# Nanobody variants against a Desulfovibrionales response regulator

The target is a response regulator receiver protein from Desulfovibrionales.

Target sequence: MDDTLRVLLVDDEESYLETAAKIFRRKGIDVELCSIGKNVVDILKDKRCQVVVLDLKMPGMTGQEVLREIKGSLPAVQVIILTGHATSDDAAVCLTSGAFDFLIKPIEMSHLLDRVKVAYEMWKLSSDT

Starting nanobody, numbered sequentially along the chain: QVQLVESGGGLVQPGGSLRLSCAASGFTVEGLIDGALGWFRQAPGQGLEAVAAIIVDSGTAYYADSVKGRFTISRDNSKNTLYLQMNSLRAEDTAVYYCAAFSYDPRRNSASVQYWGQGTLVTVSS

Modelled complex:
Amino acid sequence: MDDTLRVLLVDDEESYLETAAKIFRRKGIDVELCSIGKNVVDILKDKRCQVVVLDLKMPGMTGQEVLREIKGSLPAVQVIILTGHATSDDAAVCLTSGAFDFLIKPIEMSHLLDRVKVAYEMWKLSSDT
Amino acid sequence: QVQLVESGGGLVQPGGSLRLSCAASGFTVEGLIDGALGWFRQAPGQGLEAVAAIIVDSGTAYYADSVKGRFTISRDNSKNTLYLQMNSLRAEDTAVYYCAAFSYDPRRNSASVQYWGQGTLVTVSS
């Protein structure tokens, strides 16, 4: 049974979250928001999001730590990294830790939406097998 | 034209070793700005898994947890070649292994694999 696509957006910049959420909702995608890294896994379990868009640079728990927790607890959940401050090291770490994709701000929202849709298809494949 | 060509795959018993090579042509490994090289694998009926990556500028290596301590990524800039030394091989390491060049794509403003090899099959079986 297919679940409706629900995306968790994680970023400490709340104005960015609200702007992105409006765009996702206009496209018919359910969106949850989180500005605190330590809350992410609990929200994913409660809200049943299949895809996370995750910023690396957050106060407290880093995005790399959050990625490890997600993949340890909920390995089917697809994680897209979206960050404004990135190196090839960051990308290599995230990808070898199981991230679906690594994207750098600023990004066209149409491109982000396309990557989210592909990640959701991967989630469906992982869930059916 | 840019090419990545893998070699060194084959049949090996559990506990054995293989060394994969990936020869690059059409670009120099040292010429990749803010780039990385990596190995991905795809087991039958599964998606691609990133196995290891090495940063072009620093030489720093990163590994998936499933292969840490058993696999070593390295490169030889004079031969424009990437390597993956695979030790203590297990049945679950059976896959087609691809090398990849990873860099920043300015059109998409994203870090992505720009070049893929054709793949080399590794089979770990008694």

All structures and binding outcomes here come from computation, and none has been measured.

## CDR3 and CDR2

Round 1. F102I, in the binder's CDR3, comes out behind the starting design in the prediction. The phenylalanine rests against target L95, while the isoleucine variant cannot be placed reliably. The ring may supply packing that this interface needs, and the start remains the working design.

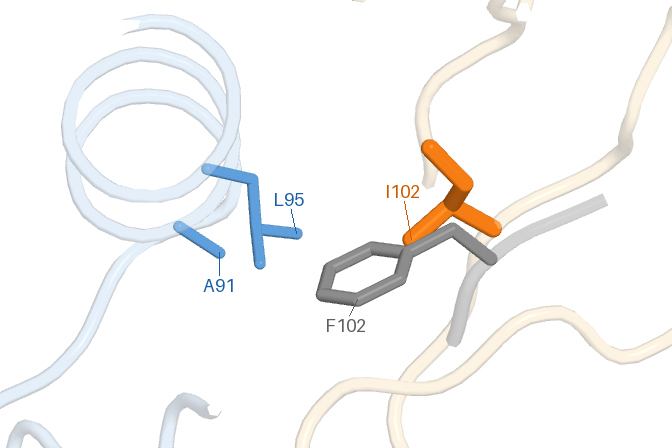
Binder change F102I, with the old side chain in gray, the new one in orange, and target A91 and L95 in blue. Only one of the repeated predictions is pictured each time, with dashes for its possible hydrogen bonds; only those that persist from model to model count as bonds in the text.

Round 2. R108Q, also in CDR3, leaves predicted binding about unchanged. The arginine has no lasting partner, and the glutamine hydrogen-bonds to target H111. The new bond brings no evident benefit, so R108 stays.

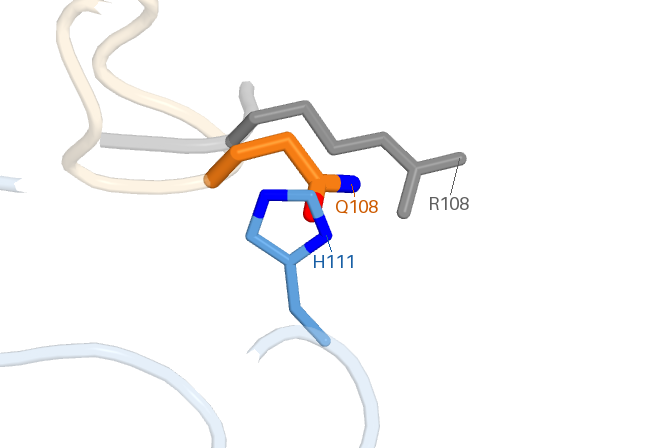
Binder change R108Q beside target H111.

Round 3. Y62W, in CDR2, is predicted to destabilize the complex greatly. The tyrosine hydrogen-bonds to target D89 and lies against D89, A92 and V93 on a helix. Tryptophan gives no dependable binding geometry, perhaps because it is bulkier and lacks the hydroxyl.

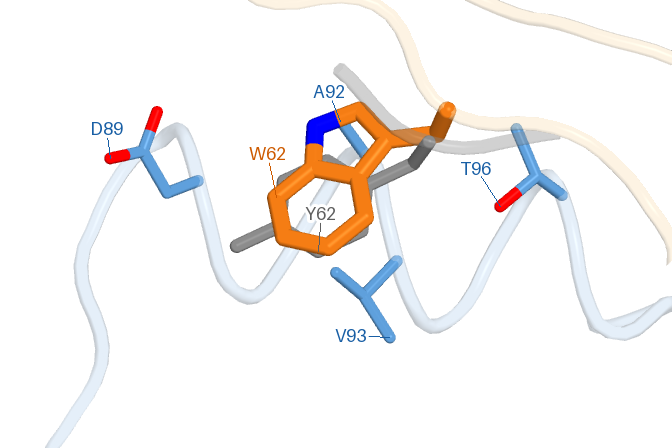
Binder change Y62W with target D89, A92, V93 and T96.

Round 4. R108E is predicted to be harmless, with no gain, and is not kept. Neither arginine nor glutamate holds a steady contact with the target, which suggests that charge matters little here.

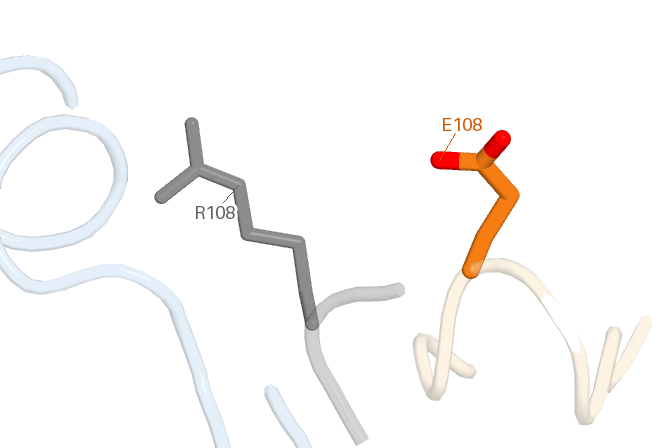
Binder change R108E, with the old binder superposed on the new pose and no target residue near enough to draw.

Round 5. With Y62K, predicted binding is sharply reduced. Lysine could in principle pair with target D89, but no reliable pose emerges. A flexible, charged chain seems a poor substitute for a ring covering target A92 and V93.

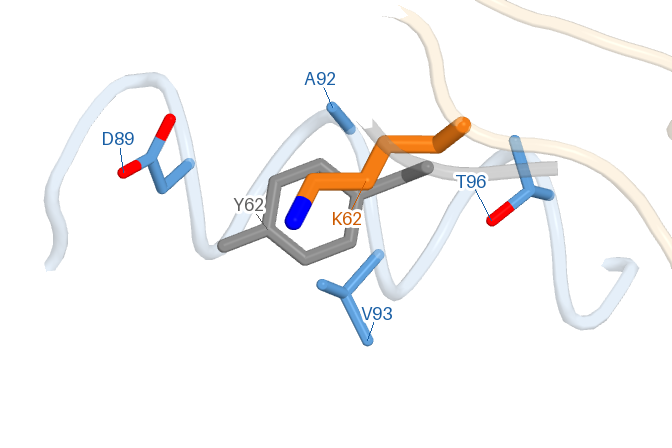
Binder change Y62K near target D89, A92, V93 and T96.

Round 6. N109W, in CDR3, underperforms in silico. The asparagine pairs its backbone with that of target I104, on a strand, and also touches target P106 and hydrogen-bonds to its backbone. The variant's placement is uncertain, possibly because a large ring cannot fit so close to the target's main chain.

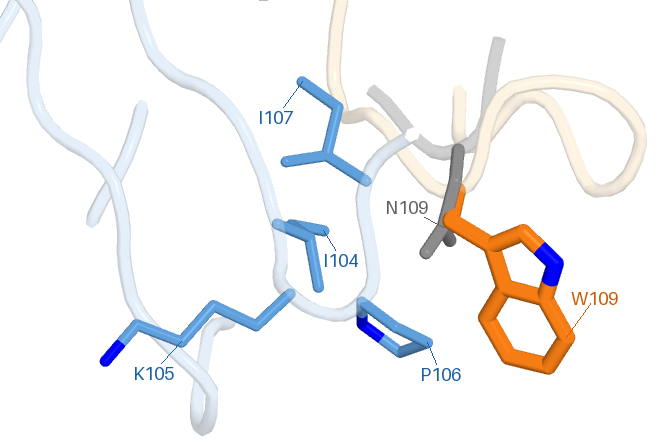
Binder change N109W with target I104, K105, P106 and I107.

Round 7. Y62N comes out far behind in the prediction, with no trustworthy pose. Asparagine can form hydrogen bonds, but is probably too small to reproduce both the tyrosine's bond to target D89 and its packing along the helix.

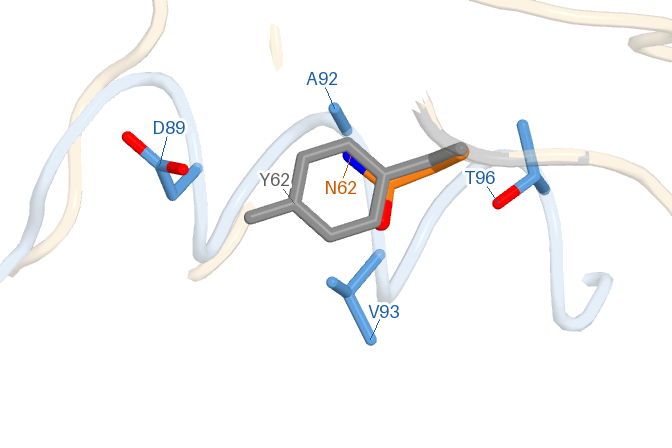
Binder change Y62N, with the variant overlaid on the earlier pose beside target D89, A92, V93 and T96.

Round 8. S110W, in CDR3, is predicted to be very harmful. The serine only grazes target F102, L103, I104 and H111, and the tryptophan variant has no well-defined placement. Even a lightly engaged residue may sit where there is little spare room.

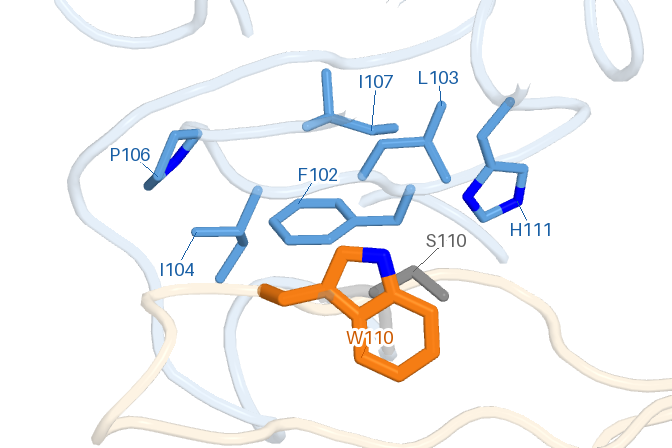
Binder change S110W among target F102, L103, I104, P106, I107 and H111.

Round 9. I55F, in CDR2, strongly reduces predicted binding. The isoleucine sits against target S88 and D89, whereas phenylalanine yields no convincing pose. Its longer, rigid ring may crowd the helix. The working design is still the starting sequence.

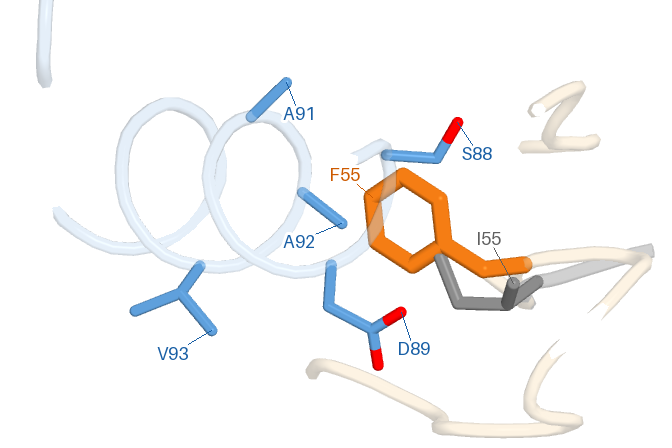
Binder change I55F, with the variant overlaid on the earlier pose near target S88, D89, A91, A92 and V93.

## Around target S88 and A91

Round 10. A36I, in CDR1, is predicted to stabilize the complex. The alanine makes no persistent contact, while isoleucine reaches target S88 and A91. The larger nonpolar side chain probably fills a gap beside the helix, and it enters the working design.

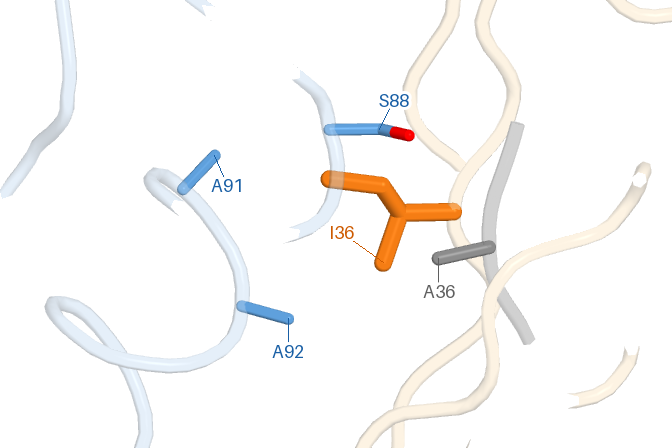
Binder change A36I beside target S88, A91 and A92.

Round 11. I36Y underperforms the new working design in silico. Tyrosine still meets target S88 and A91 and extends to L95, so the contacts alone do not explain the decline. A branched aliphatic shape may fit better, and I36 stays.

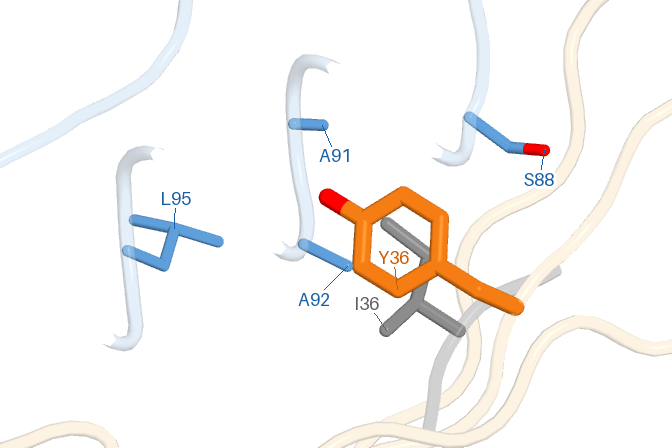
Binder change I36Y with target S88, A91, A92 and L95.

Round 12. A111Y, in CDR3, comes out far ahead in the prediction and is carried forward. The alanine only brushes target H111. The tyrosine nestles against target T87, S88, A91, F102 and I104, hydrogen-bonds to the backbone of S88, and pairs its own backbone with that of target F102. It appears to bridge helix and strand, offering a ring to the nonpolar surface and a hydroxyl to the main chain.

The binder also shifts. Its N109 gains packing and further hydrogen bonding with target I104, while its A50 loses touch with target L95.

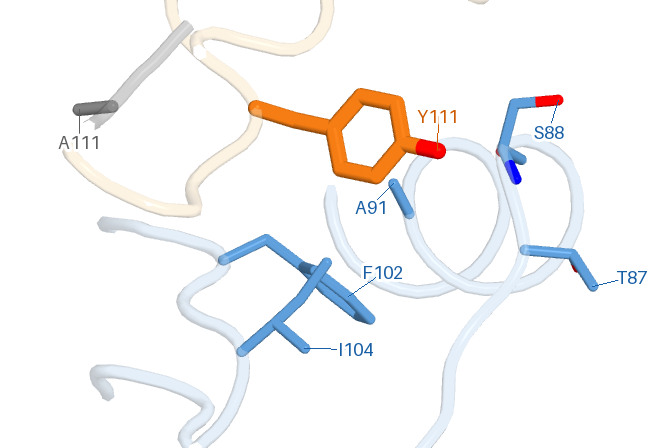
Binder change A111Y, with the old binder superposed on the new pose, among target T87, S88, A91, F102 and I104.

## CDR2 and CDR1

Round 13. Y62T is predicted to be harmful and is set aside. Threonine keeps the packing against target A92 and V93 and hydrogen-bonds to T96 and the A92 backbone. Binder D65, in the framework, also gains a salt bridge to target R68. These additions apparently do not make up for losing the tyrosine's bond and packing with target D89.

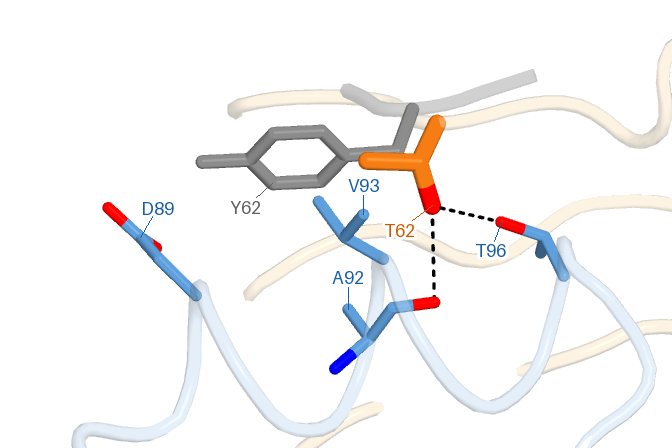
Binder change Y62T alongside target D89, A92, V93 and T96.

Round 14. With V29I, in CDR1, predicted binding is reduced, so valine stays. Neither residue holds a steady contact with the target, but binder I36 loses a contact it has with target A92 in the working design. The effect may be indirect, through the shape of the loop.

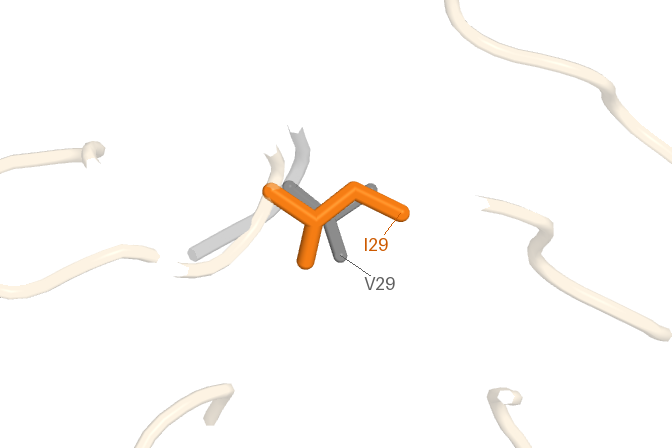
Binder change V29I, with no target residue close enough to show.

## CDR3 near target L95 and I104

Round 15. Binder F102Y comes out about level in the prediction and is not adopted. Either ring leans on target L95. Framework residues F40 and A50 gain contact with L95, and binder D65 forms its salt bridge with target R68, yet these extra contacts bring no clear advantage.

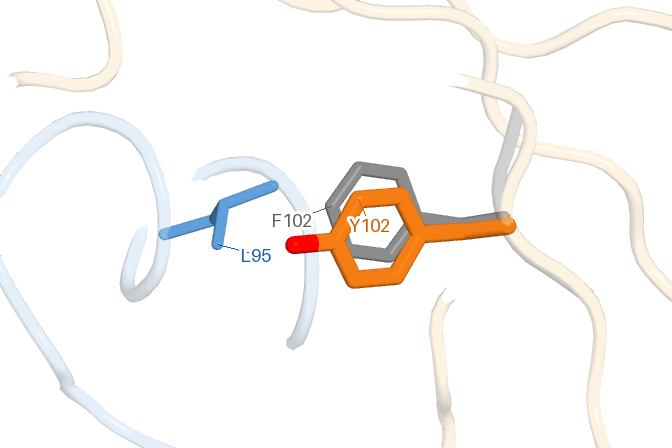
Binder change F102Y next to target L95.

Round 16. N109G is predicted to destabilize the complex severely, and N109 stays. Glycine preserves the backbone pairing with target I104, but loses the packing there and the side-chain hydrogen bonds to the I104 and P106 backbones. Binder Y111 also stops packing against target T87 and F102, although the salt bridge from binder D65 to target R68 appears. Since tryptophan also falls behind here, a compact polar side chain may be what braces this loop.

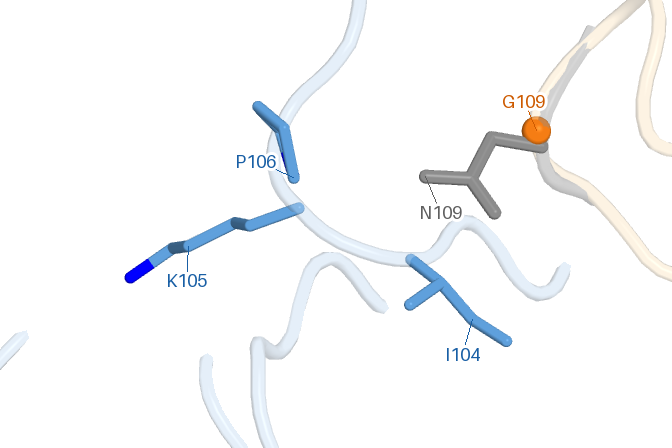
Binder change N109G with target I104, K105 and P106.

Round 17. Binder F102I outperforms the working design in silico and is kept. Isoleucine only skims target L95, where the ring had packed. Binder A50 now meets target L95 and T96, and binder D65 pairs with target R68. In exchange, binder A53 loses contact with target A92, N109 loses its side-chain bond to target I104, and Y111 loses contact with target T87.

The same change is predicted to be harmful in round 1, before I36 and Y111 are present. With those in place, a smaller residue may let the framework settle against the helix.

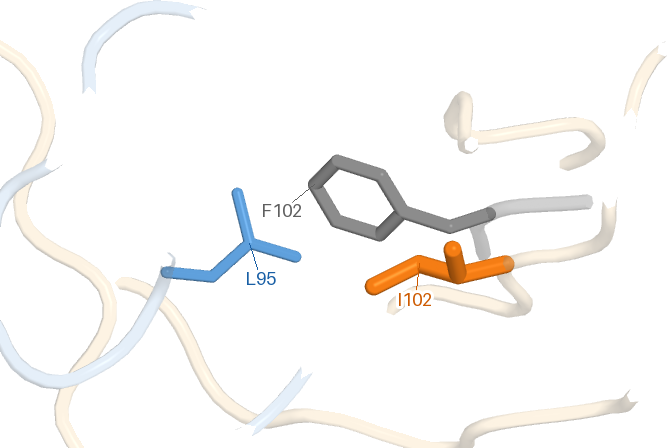
Binder change F102I next to target L95.

## The whole interface

The best design overall is A36I + F102I + A111Y. It comes out far ahead of the start in the prediction, and its interface is modelled with confidence.

Final sequence: QVQLVESGGGLVQPGGSLRLSCAASGFTVEGLIDGILGWFRQAPGQGLEAVAAIIVDSGTAYYADSVKGRFTISRDNSKNTLYLQMNSLRAEDTAVYYCAAISYDPRRNSYSVQYWGQGTLVTVSS

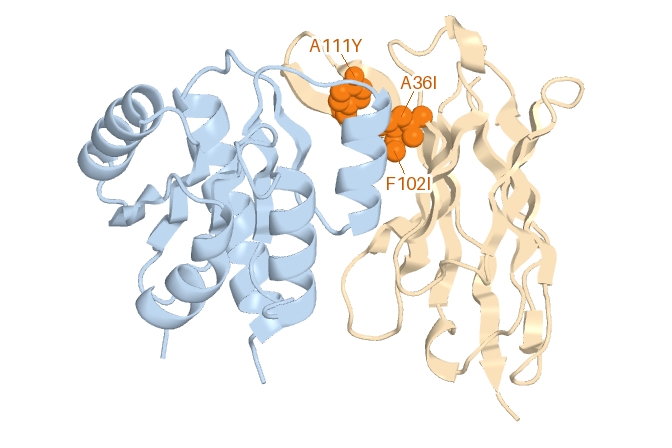
The final complex, with the target in pale blue, the binder in pale orange, and side chains that differ from the start as orange spheres.

The predictions favor a binder that grips both the target helix from S88 to T96 and the strand from F102 to I104. Tyrosine at binder position 111 spans the two. Along the helix, they favor isoleucine at binder positions 36 and 55, and tyrosine at 62 for its packing and its bond to target D89. Along the strand, they favor asparagine at binder position 109, bonding to the target backbone, and a small residue such as serine at 110. Framework A50 and D65 add packing and a salt bridge, though neither is varied, and binder K68 lies near the like charge of target R68.

Binder position 108 tolerates a positive, neutral or negative side chain in the starting design. Position 102 depends on context, with isoleucine favored only in the design carrying I36 and Y111. The predictions argue against aromatic bulk at binder positions 36, 55, 109 and 110, glycine at 109, isoleucine at 29, and replacing Y62.